# A nanobody against a Parcubacteria Ig domain

The starting design is a nanobody that sits across the strands of a bacterial Ig domain-containing protein from the Parcubacteria group.

Target: MPFFRAALIALLTLAGSYTLFETHAVLVGPELVIDSPQNGTTTADGFVAVTGHVARVVAFSIDGKTILPDKNGSFSETLVLPRGGSILTLRAADRFGHTVTKSRTIFAR

Starting binder: QVQLQESGGGLVQPGGSLRLSCTASESILGNAIFGWYRQISGKERELVARISSSSGSTDYSDSVKGRFTITRDNTKNTVYLQMNSLKRGDTAVYYCNAWVFTRDDIKLIWGQGTQVTVSS

Co-folded model of the target and the binder:
């Protein structure tokens, strides 16, 4: 009987751990971090590097262009912007369909 | 309502080839990430390959690199999976999906699946 009690506790602990892990993923949602550009950045030549990382993301786009992030979740894209103000929109979704959207306002001289 | 239809599955001998097709019912040119997944009996559904419809960038699982090739034909709203050098371990139901970026939402759409059986 004591060995069955230990085995049951181990099984419940494993089941509990899986449940907490899956619940955490659903509740936290996708992560999108933009390292550059900063909001309000001015470019001299119309080129802007859009860099950062994502976590828990299976679908991602930068300025309407669909992107496959690398295995570490990193992205690095260089865009050519028209002269004047532009709003760059980044959109991401996790495997559960939750989405995150972030924007950056950029000015090209 | 966008729907995905898979075709091209079947029975093939080890070392053989098959070409799977996934056709979208509407044009989603430039708006999607297409993926092929498979479910081997008794296992969870796993990624096989993905393609960005706008950039054409691709990503493969390690188990299929060098043997499988994902391609797209945007004029036919179709994504293909060319499967070469097939092994018994490739036997599975193959599913196509698409993450579609609409103006208001990012939607996931699955096909119904097509059976691939590799057997001598």
């Amino acid at each position: 009987m004591p060995f069955f009690r230990a085995a049951l506790i181990a099984l419940l602990t494993l089941a509990g751990s899986y449940t907490l892990f899956e619940t955490h993923a659903v509740l936290v949602g996708p992560e999108l971090v933009i390292d550059s550009p900063q909001n309000g950045t001015t470019t001299a030549d119309g080129f802007v590097a859009v860099t950062g990382h994502v976590a828990r993301v299976v679908a991602f786009s930068i300025d309407g262009k669909t992107i496959l992030p690398d295995k570490n979740g990193s992205f690095s894209e260089t865009l050519v912007l028209p002269r004047g103000g532009s709003i760059l929109t980044l959109r991401a979704a996790d495997r559960f369909g939750h989405t995150v959207t972030k924007s950056r306002t950029i000015f090209a001289r | 309502q966008v729907q995905l239809q898979e075709s091209g599955g079947g029975l093939v001998q080890p070392g053989g080839s098959l070409r799977l097709s996934c056709t979208a019912s509407e044009s989603i040119l430039g708006n999607a990430i297409f993926g092929w997944y498979r479910q081997i009996s008794g296992k969870e559904r796993e990624l096989v390959a993905r393609i960005s419809s706008s950039s054409g960038s691709t990503d493969y699982s390690d188990s299929v690199k060098g043997r499988f090739t994902i391609t797209r034909d945007n004029t036919k709203n179709t994504v293909y999976l060319q499967m070469n050098s097939l092994k018994r371990g490739d036997t599975a139901v193959y599913y196509c999906n698409a993450w579609v970026f609409t103006r208001d939402d990012i939607k996931l759409i699955w096909g119904q699946g097509t059976q691939v059986t590799v057997s001598s």

Numbering is sequential along each chain, not by an antibody scheme. Every structure and binding effect described here is computed, not measured.

The binder's CDR3 lays Trp99 against target Val58, Ala59 and Ala93, Phe101 against Ala59, Phe60, Ser61, Thr66 and Arg91, and Ile106 against Arg91 through Ala93 and Thr99. The backbones of binder Thr102 and Asp105 hydrogen-bond to target Arg91. Target Thr66 meets Ile33 of CDR1 and hydrogen-bonds with Ser52 and Ser54 of CDR2.

## Mutant 1

Bearing threonine in place of Ser54, aspartate in place of Ser55 and leucine in place of Phe101, the binder is predicted to bind far less strongly. No reliable pose emerges. Disturbed hydrogen bonds to target Thr66 or lost aromatic packing could each be responsible.

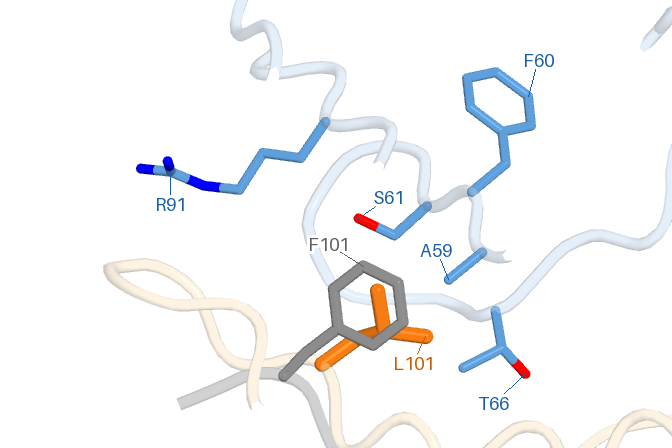
Leucine in place of Phe101 near target Ala59, Phe60 and Arg91, with the old side chain gray, the new orange and target residues blue. Each close-up shows one of several predicted models, with close polar atoms joined by dashes; the text goes by what most predictions agree on, which may be fewer bonds.

## Mutant 2

With tyrosine in place of Ile33, glutamate in place of Arg103 and tyrosine in place of Asp105, the complex is expected to form far less readily. The binder's placement becomes uncertain. Its Tyr33 may crowd target Ala59, Thr66 and Leu68, though no replacement is tested alone.

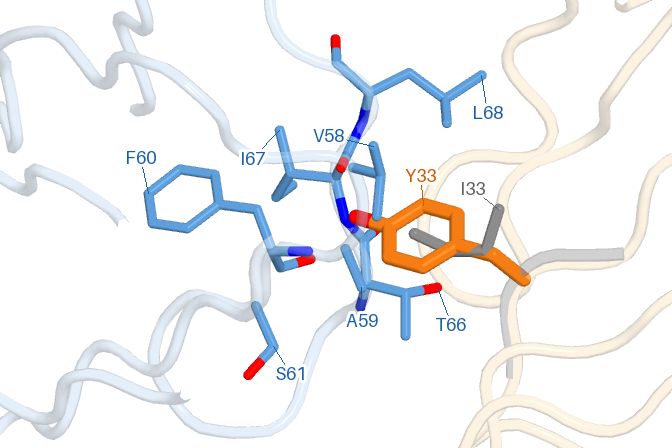
Tyrosine in place of Ile33, overlaid on the earlier pose, near target Ala59, Thr66 and Leu68.

## Mutant 3

Next to the starting design, the mutant with phenylalanine in place of Trp99 and methionine in place of Leu108 is predicted to bind about equally well. The smaller ring keeps target Val58, Ala59 and Ala93 but releases Arg95 and Gly97, while methionine newly reaches Phe96 and Gly97. The trade appears even, and the starting design stays.

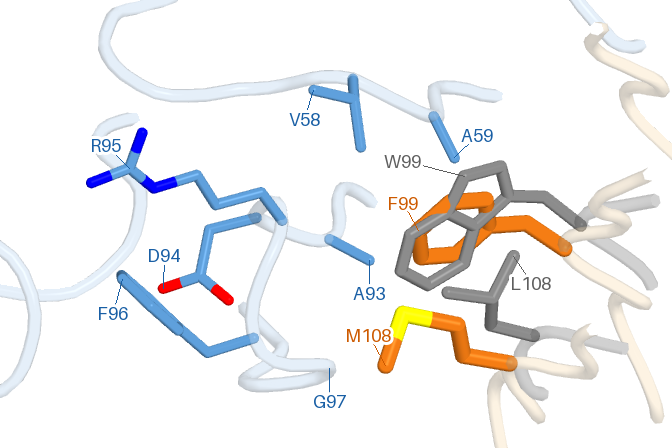
Phenylalanine in place of Trp99 and methionine in place of Leu108, near target Val58, Ala93 and Phe96.

## Mutant 4

The model suggests that valine in place of Ile33, threonine in place of Ser55 and glutamate in place of Thr102 leave affinity higher than before. Valine keeps target Ala59 and Thr66, leaving Leu68 to binder Ser57. Threonine rests against target Lys65, which serine only grazed, and glutamate preserves the backbone bond to Arg91. Binder Asp105 and Ile106 lose some contact. The credit cannot be divided, and all three replacements carry forward.

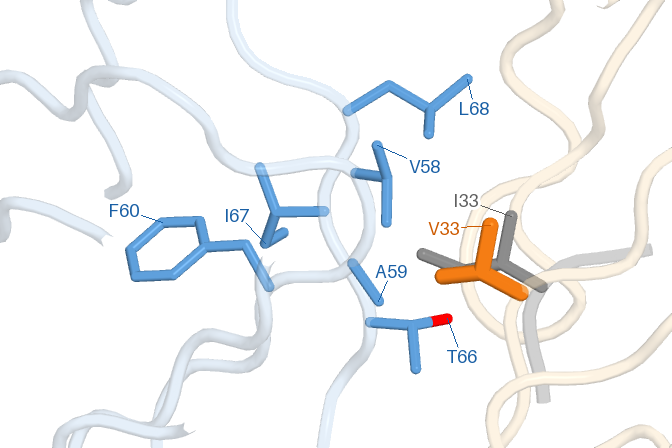
Valine in place of Ile33, near target Ala59, Thr66 and Leu68.

## Mutant 5

Proline in place of Ser57 brings a large loss of predicted affinity. Serine lay against target Leu68, and the mutant finds no convincing pose. Proline restricts the backbone and may distort CDR2.

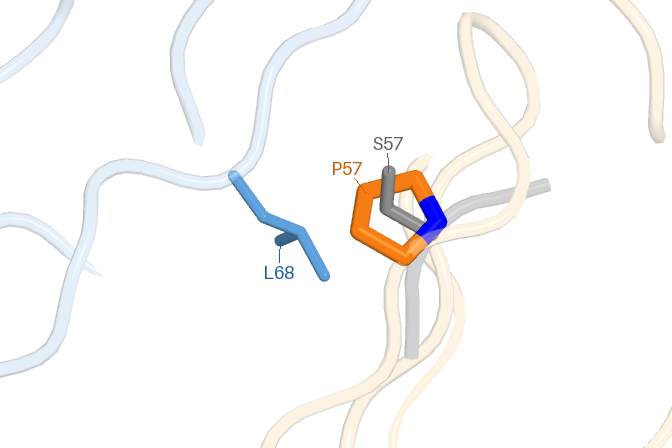
Proline in place of Ser57, near target Leu68.

## Mutant 6

Bearing leucine in place of Ile106, the binder is predicted to bind far less strongly. Isoleucine touched target Arg91 and Thr99; with leucine, the complex is poorly defined. The two are isomers, so branching probably matters here.

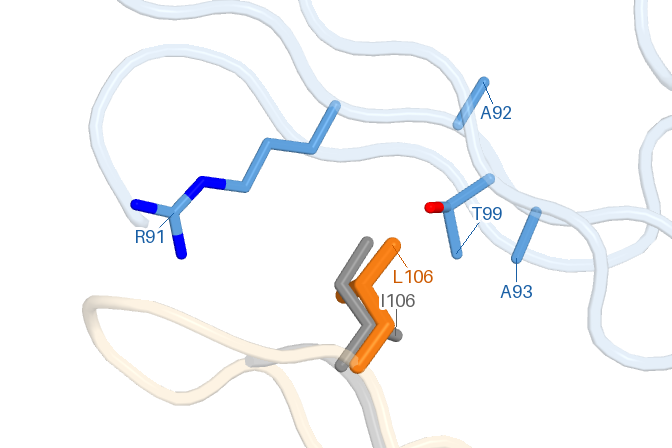
Leucine in place of Ile106, near target Arg91 and Thr99.

## Mutant 7

With aspartate in place of Gly30, isoleucine in place of Val33 and aspartate in place of Ser54, the modelled complex forms far less readily. Binder Ile33 regains target Leu68. Binder Asp54 still hydrogen-bonds to target Thr66 but stops packing against it, and binder Ala32 loses its backbone bond there. A poorer fit around that threonine is plausible, whichever replacement causes it.

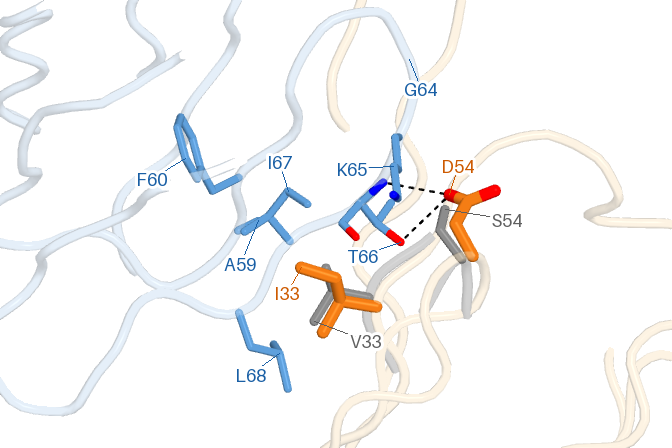
Isoleucine in place of Val33 and aspartate in place of Ser54, near target Lys65, Thr66 and Leu68.

## Mutant 8

Next to the best design so far, the mutant with leucine in place of Ser54 is predicted to bind far worse. Serine nestled against target Lys65 and hydrogen-bonded to Thr66; leucine gives no dependable pose. The site seems to need a small side chain with a hydroxyl.

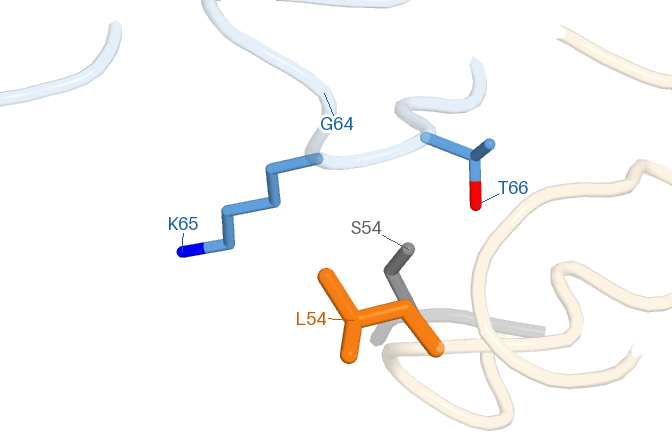
Leucine in place of Ser54, near target Gly64, Lys65 and Thr66.

## Mutant 9

The model suggests that leucine in place of Ser53, tryptophan in place of Ser57 and leucine in place of Phe101 leave affinity far lower. Bulk arrives near target Thr66 and Leu68 while the ring against Phe60 disappears. Without a trustworthy pose, the cause stays open.

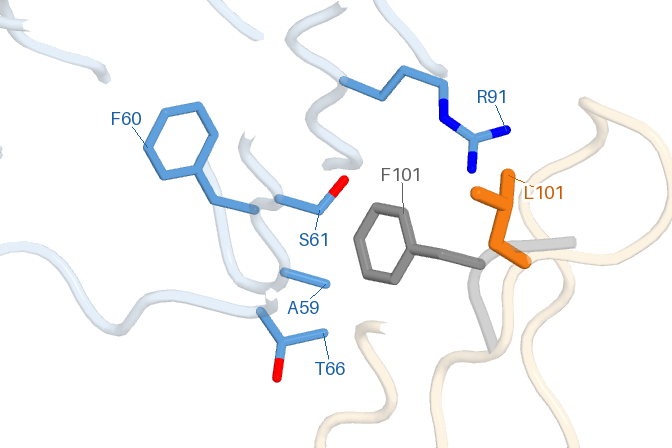
Leucine in place of Phe101, overlaid on the earlier pose, near target Phe60, Thr66 and Arg91.

## Mutant 10

Threonine in place of Ala32, isoleucine in place of Val33 and serine in place of Arg103 leave predicted affinity about level. Threonine keeps the backbone bond to target Thr66, serine adds one to Arg91, and isoleucine reaches Leu68. Lost packing by binder Ser57 and Trp99 may offset this, and the replacements are not kept.

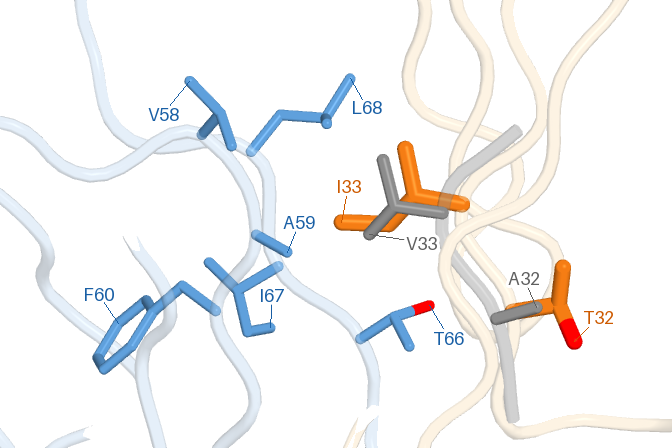
Isoleucine in place of Val33 and threonine in place of Ala32, near target Ala59, Thr66 and Leu68.

## Mutant 11

Bearing tyrosine in place of Phe101, the binder is expected to bind far less strongly. It cannot be placed with confidence. Phenylalanine sat among target Ala59, Phe60, Ser61, Thr66 and Arg91, apparently too exact a fit to accept an added hydroxyl.

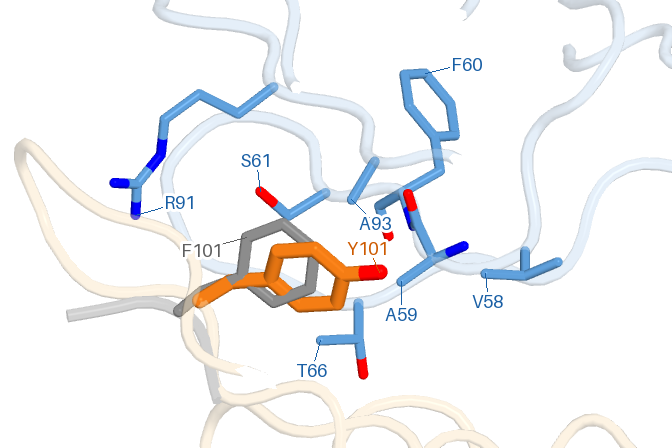
Tyrosine in place of Phe101, overlaid on the earlier pose, near target Ala59, Ser61 and Arg91.

## Mutant 12

With serine in place of Arg50 and asparagine in place of Ser54, the complex is predicted to form far less readily. No clear pose remains. The old residues hydrogen-bonded to the target's Val58 backbone and Thr66 respectively, and either loss could matter.

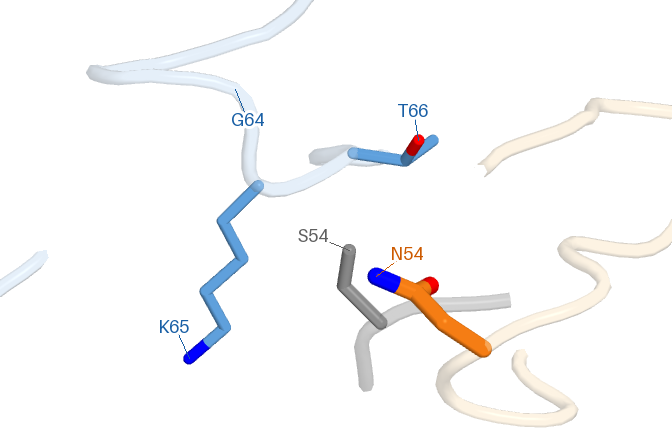
Asparagine in place of Ser54, near target Gly64, Lys65 and Thr66.

## Mutant 13

Next to the best design so far, the mutant with methionine in place of Phe101 binds far worse in the model. Methionine keeps target Ala59, Phe60 and Arg91 but misses Ser61 and Thr66, while binder Val33, Arg50 and Ser54 also lose contacts. The ring's precise shape may help seat the neighbouring loops.

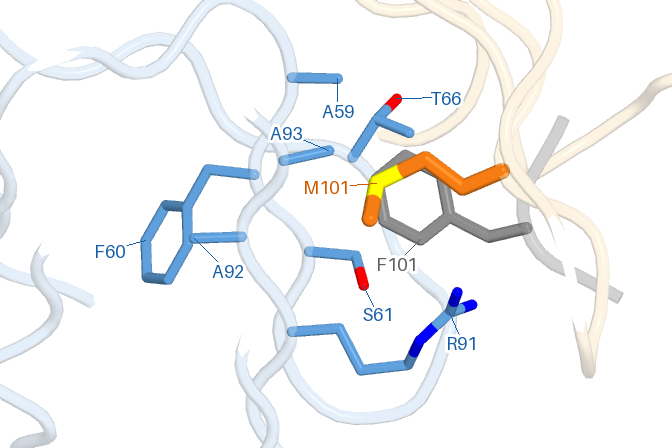
Methionine in place of Phe101, near target Phe60, Ser61, Thr66 and Arg91.

## Mutant 14

The model suggests that phenylalanine in place of Trp99 and methionine in place of Leu108, tried on the current background, leave affinity higher than before. The ring keeps target Val58, Ala59 and Ala93 and gives up Asp94 and Gly97, while methionine adds Phe96 and Gly97. Binder Asp105 also recovers its backbone bond to target Arg91, and binder Ile106 its contact with target Ala93. Mutant 3 had neither to recover, which may explain the difference. Both replacements carry forward.

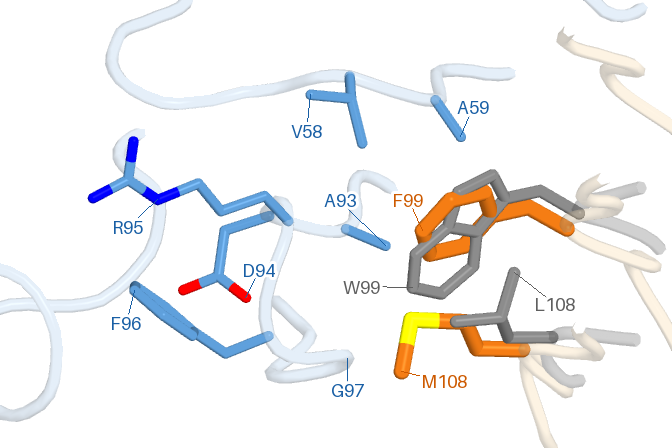
Phenylalanine in place of Trp99 and methionine in place of Leu108, near target Ala93, Phe96 and Gly97.

## Mutant 15

Arginine in place of Ile51 brings a gain in predicted affinity. Neither residue touches the target consistently, so direct contacts do not explain it. Binder Asn31 gains a hydrogen bond to the backbone of target Gly64, perhaps through a loop adjustment. The arginine is kept.

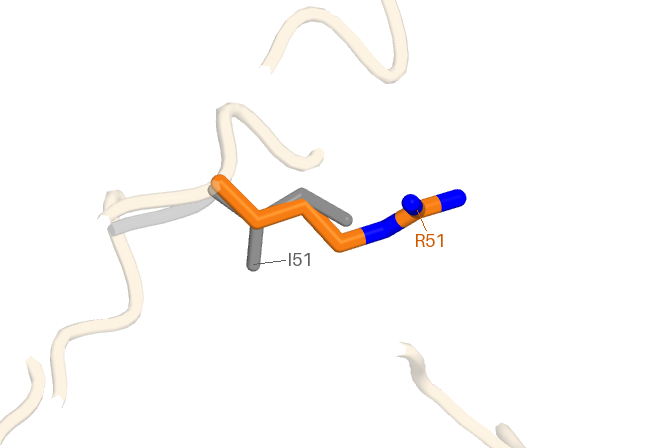
Arginine in place of Ile51, with no target residue close enough to draw.

## Mutant 16

Bearing histidine in place of Ser54, proline in place of Glu102 and tyrosine in place of Asp104, the binder is predicted to bind far less strongly. Its pose is unresolved. Histidine may disrupt the bonds to target Thr66, and proline the backbone bond to Arg91; the aspartate had only brushed that arginine.

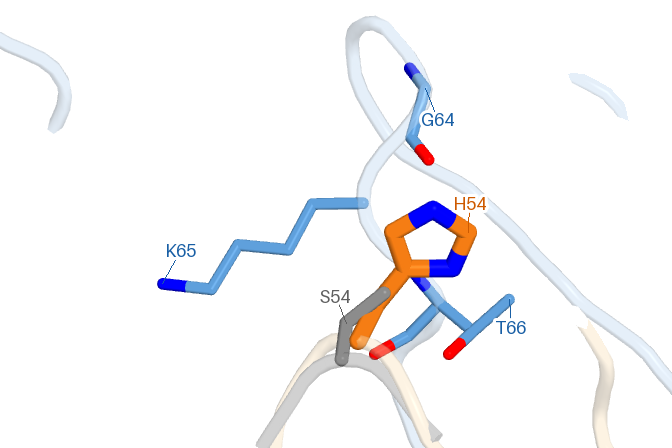
Histidine in place of Ser54, overlaid on the earlier pose, near target Gly64, Lys65 and Thr66.

## The final design and what the target wants

The best design overall is mutant 15, predicted to bind far better than the start. It carries Val33, Arg51, Thr55, Phe99, Glu102 and Met108.

Final binder: QVQLQESGGGLVQPGGSLRLSCTASESILGNAVFGWYRQISGKERELVARRSSSTGSTDYSDSVKGRFTITRDNTKNTVYLQMNSLKRGDTAVYYCNAFVFERDDIKMIWGQGTQVTVSS

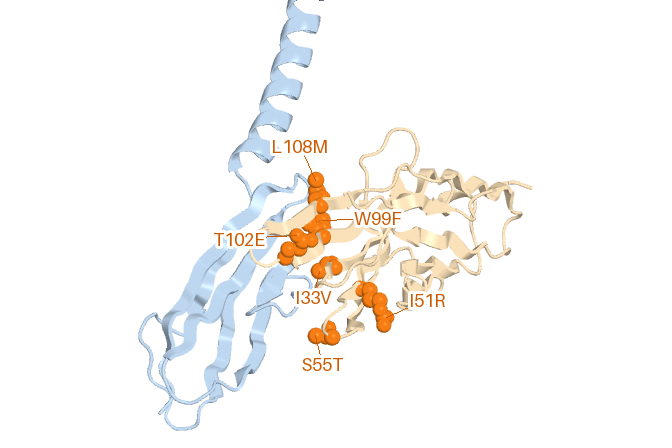
The final complex, target pale blue and binder pale orange, with side chains that differ from the start as orange spheres.

The predictions favor a binder anchored around target Thr66 and Arg91. Binder Phe101 touches both and needs its plain aromatic ring. Small hydroxyl-bearing Ser52 and Ser54 in CDR2 bond to the threonine, while the CDR3 backbone at 102 and 105 bonds to the arginine, with beta-branched Ile106 alongside.

Around this core, the predictions favor binder Val33, Thr55 and Glu102 as a group and, on that background, Phe99 with Met108 as a hydrophobic pair covering target Val58, Ala93 and Phe96. Binder Arg51 appears to help indirectly.

On the binder, they argue against tyrosine or methionine at 101, leucine at 106 and proline at 57. They also discourage enlarging Ser54: every mutant that does so fares far worse, although only leucine is tested alone.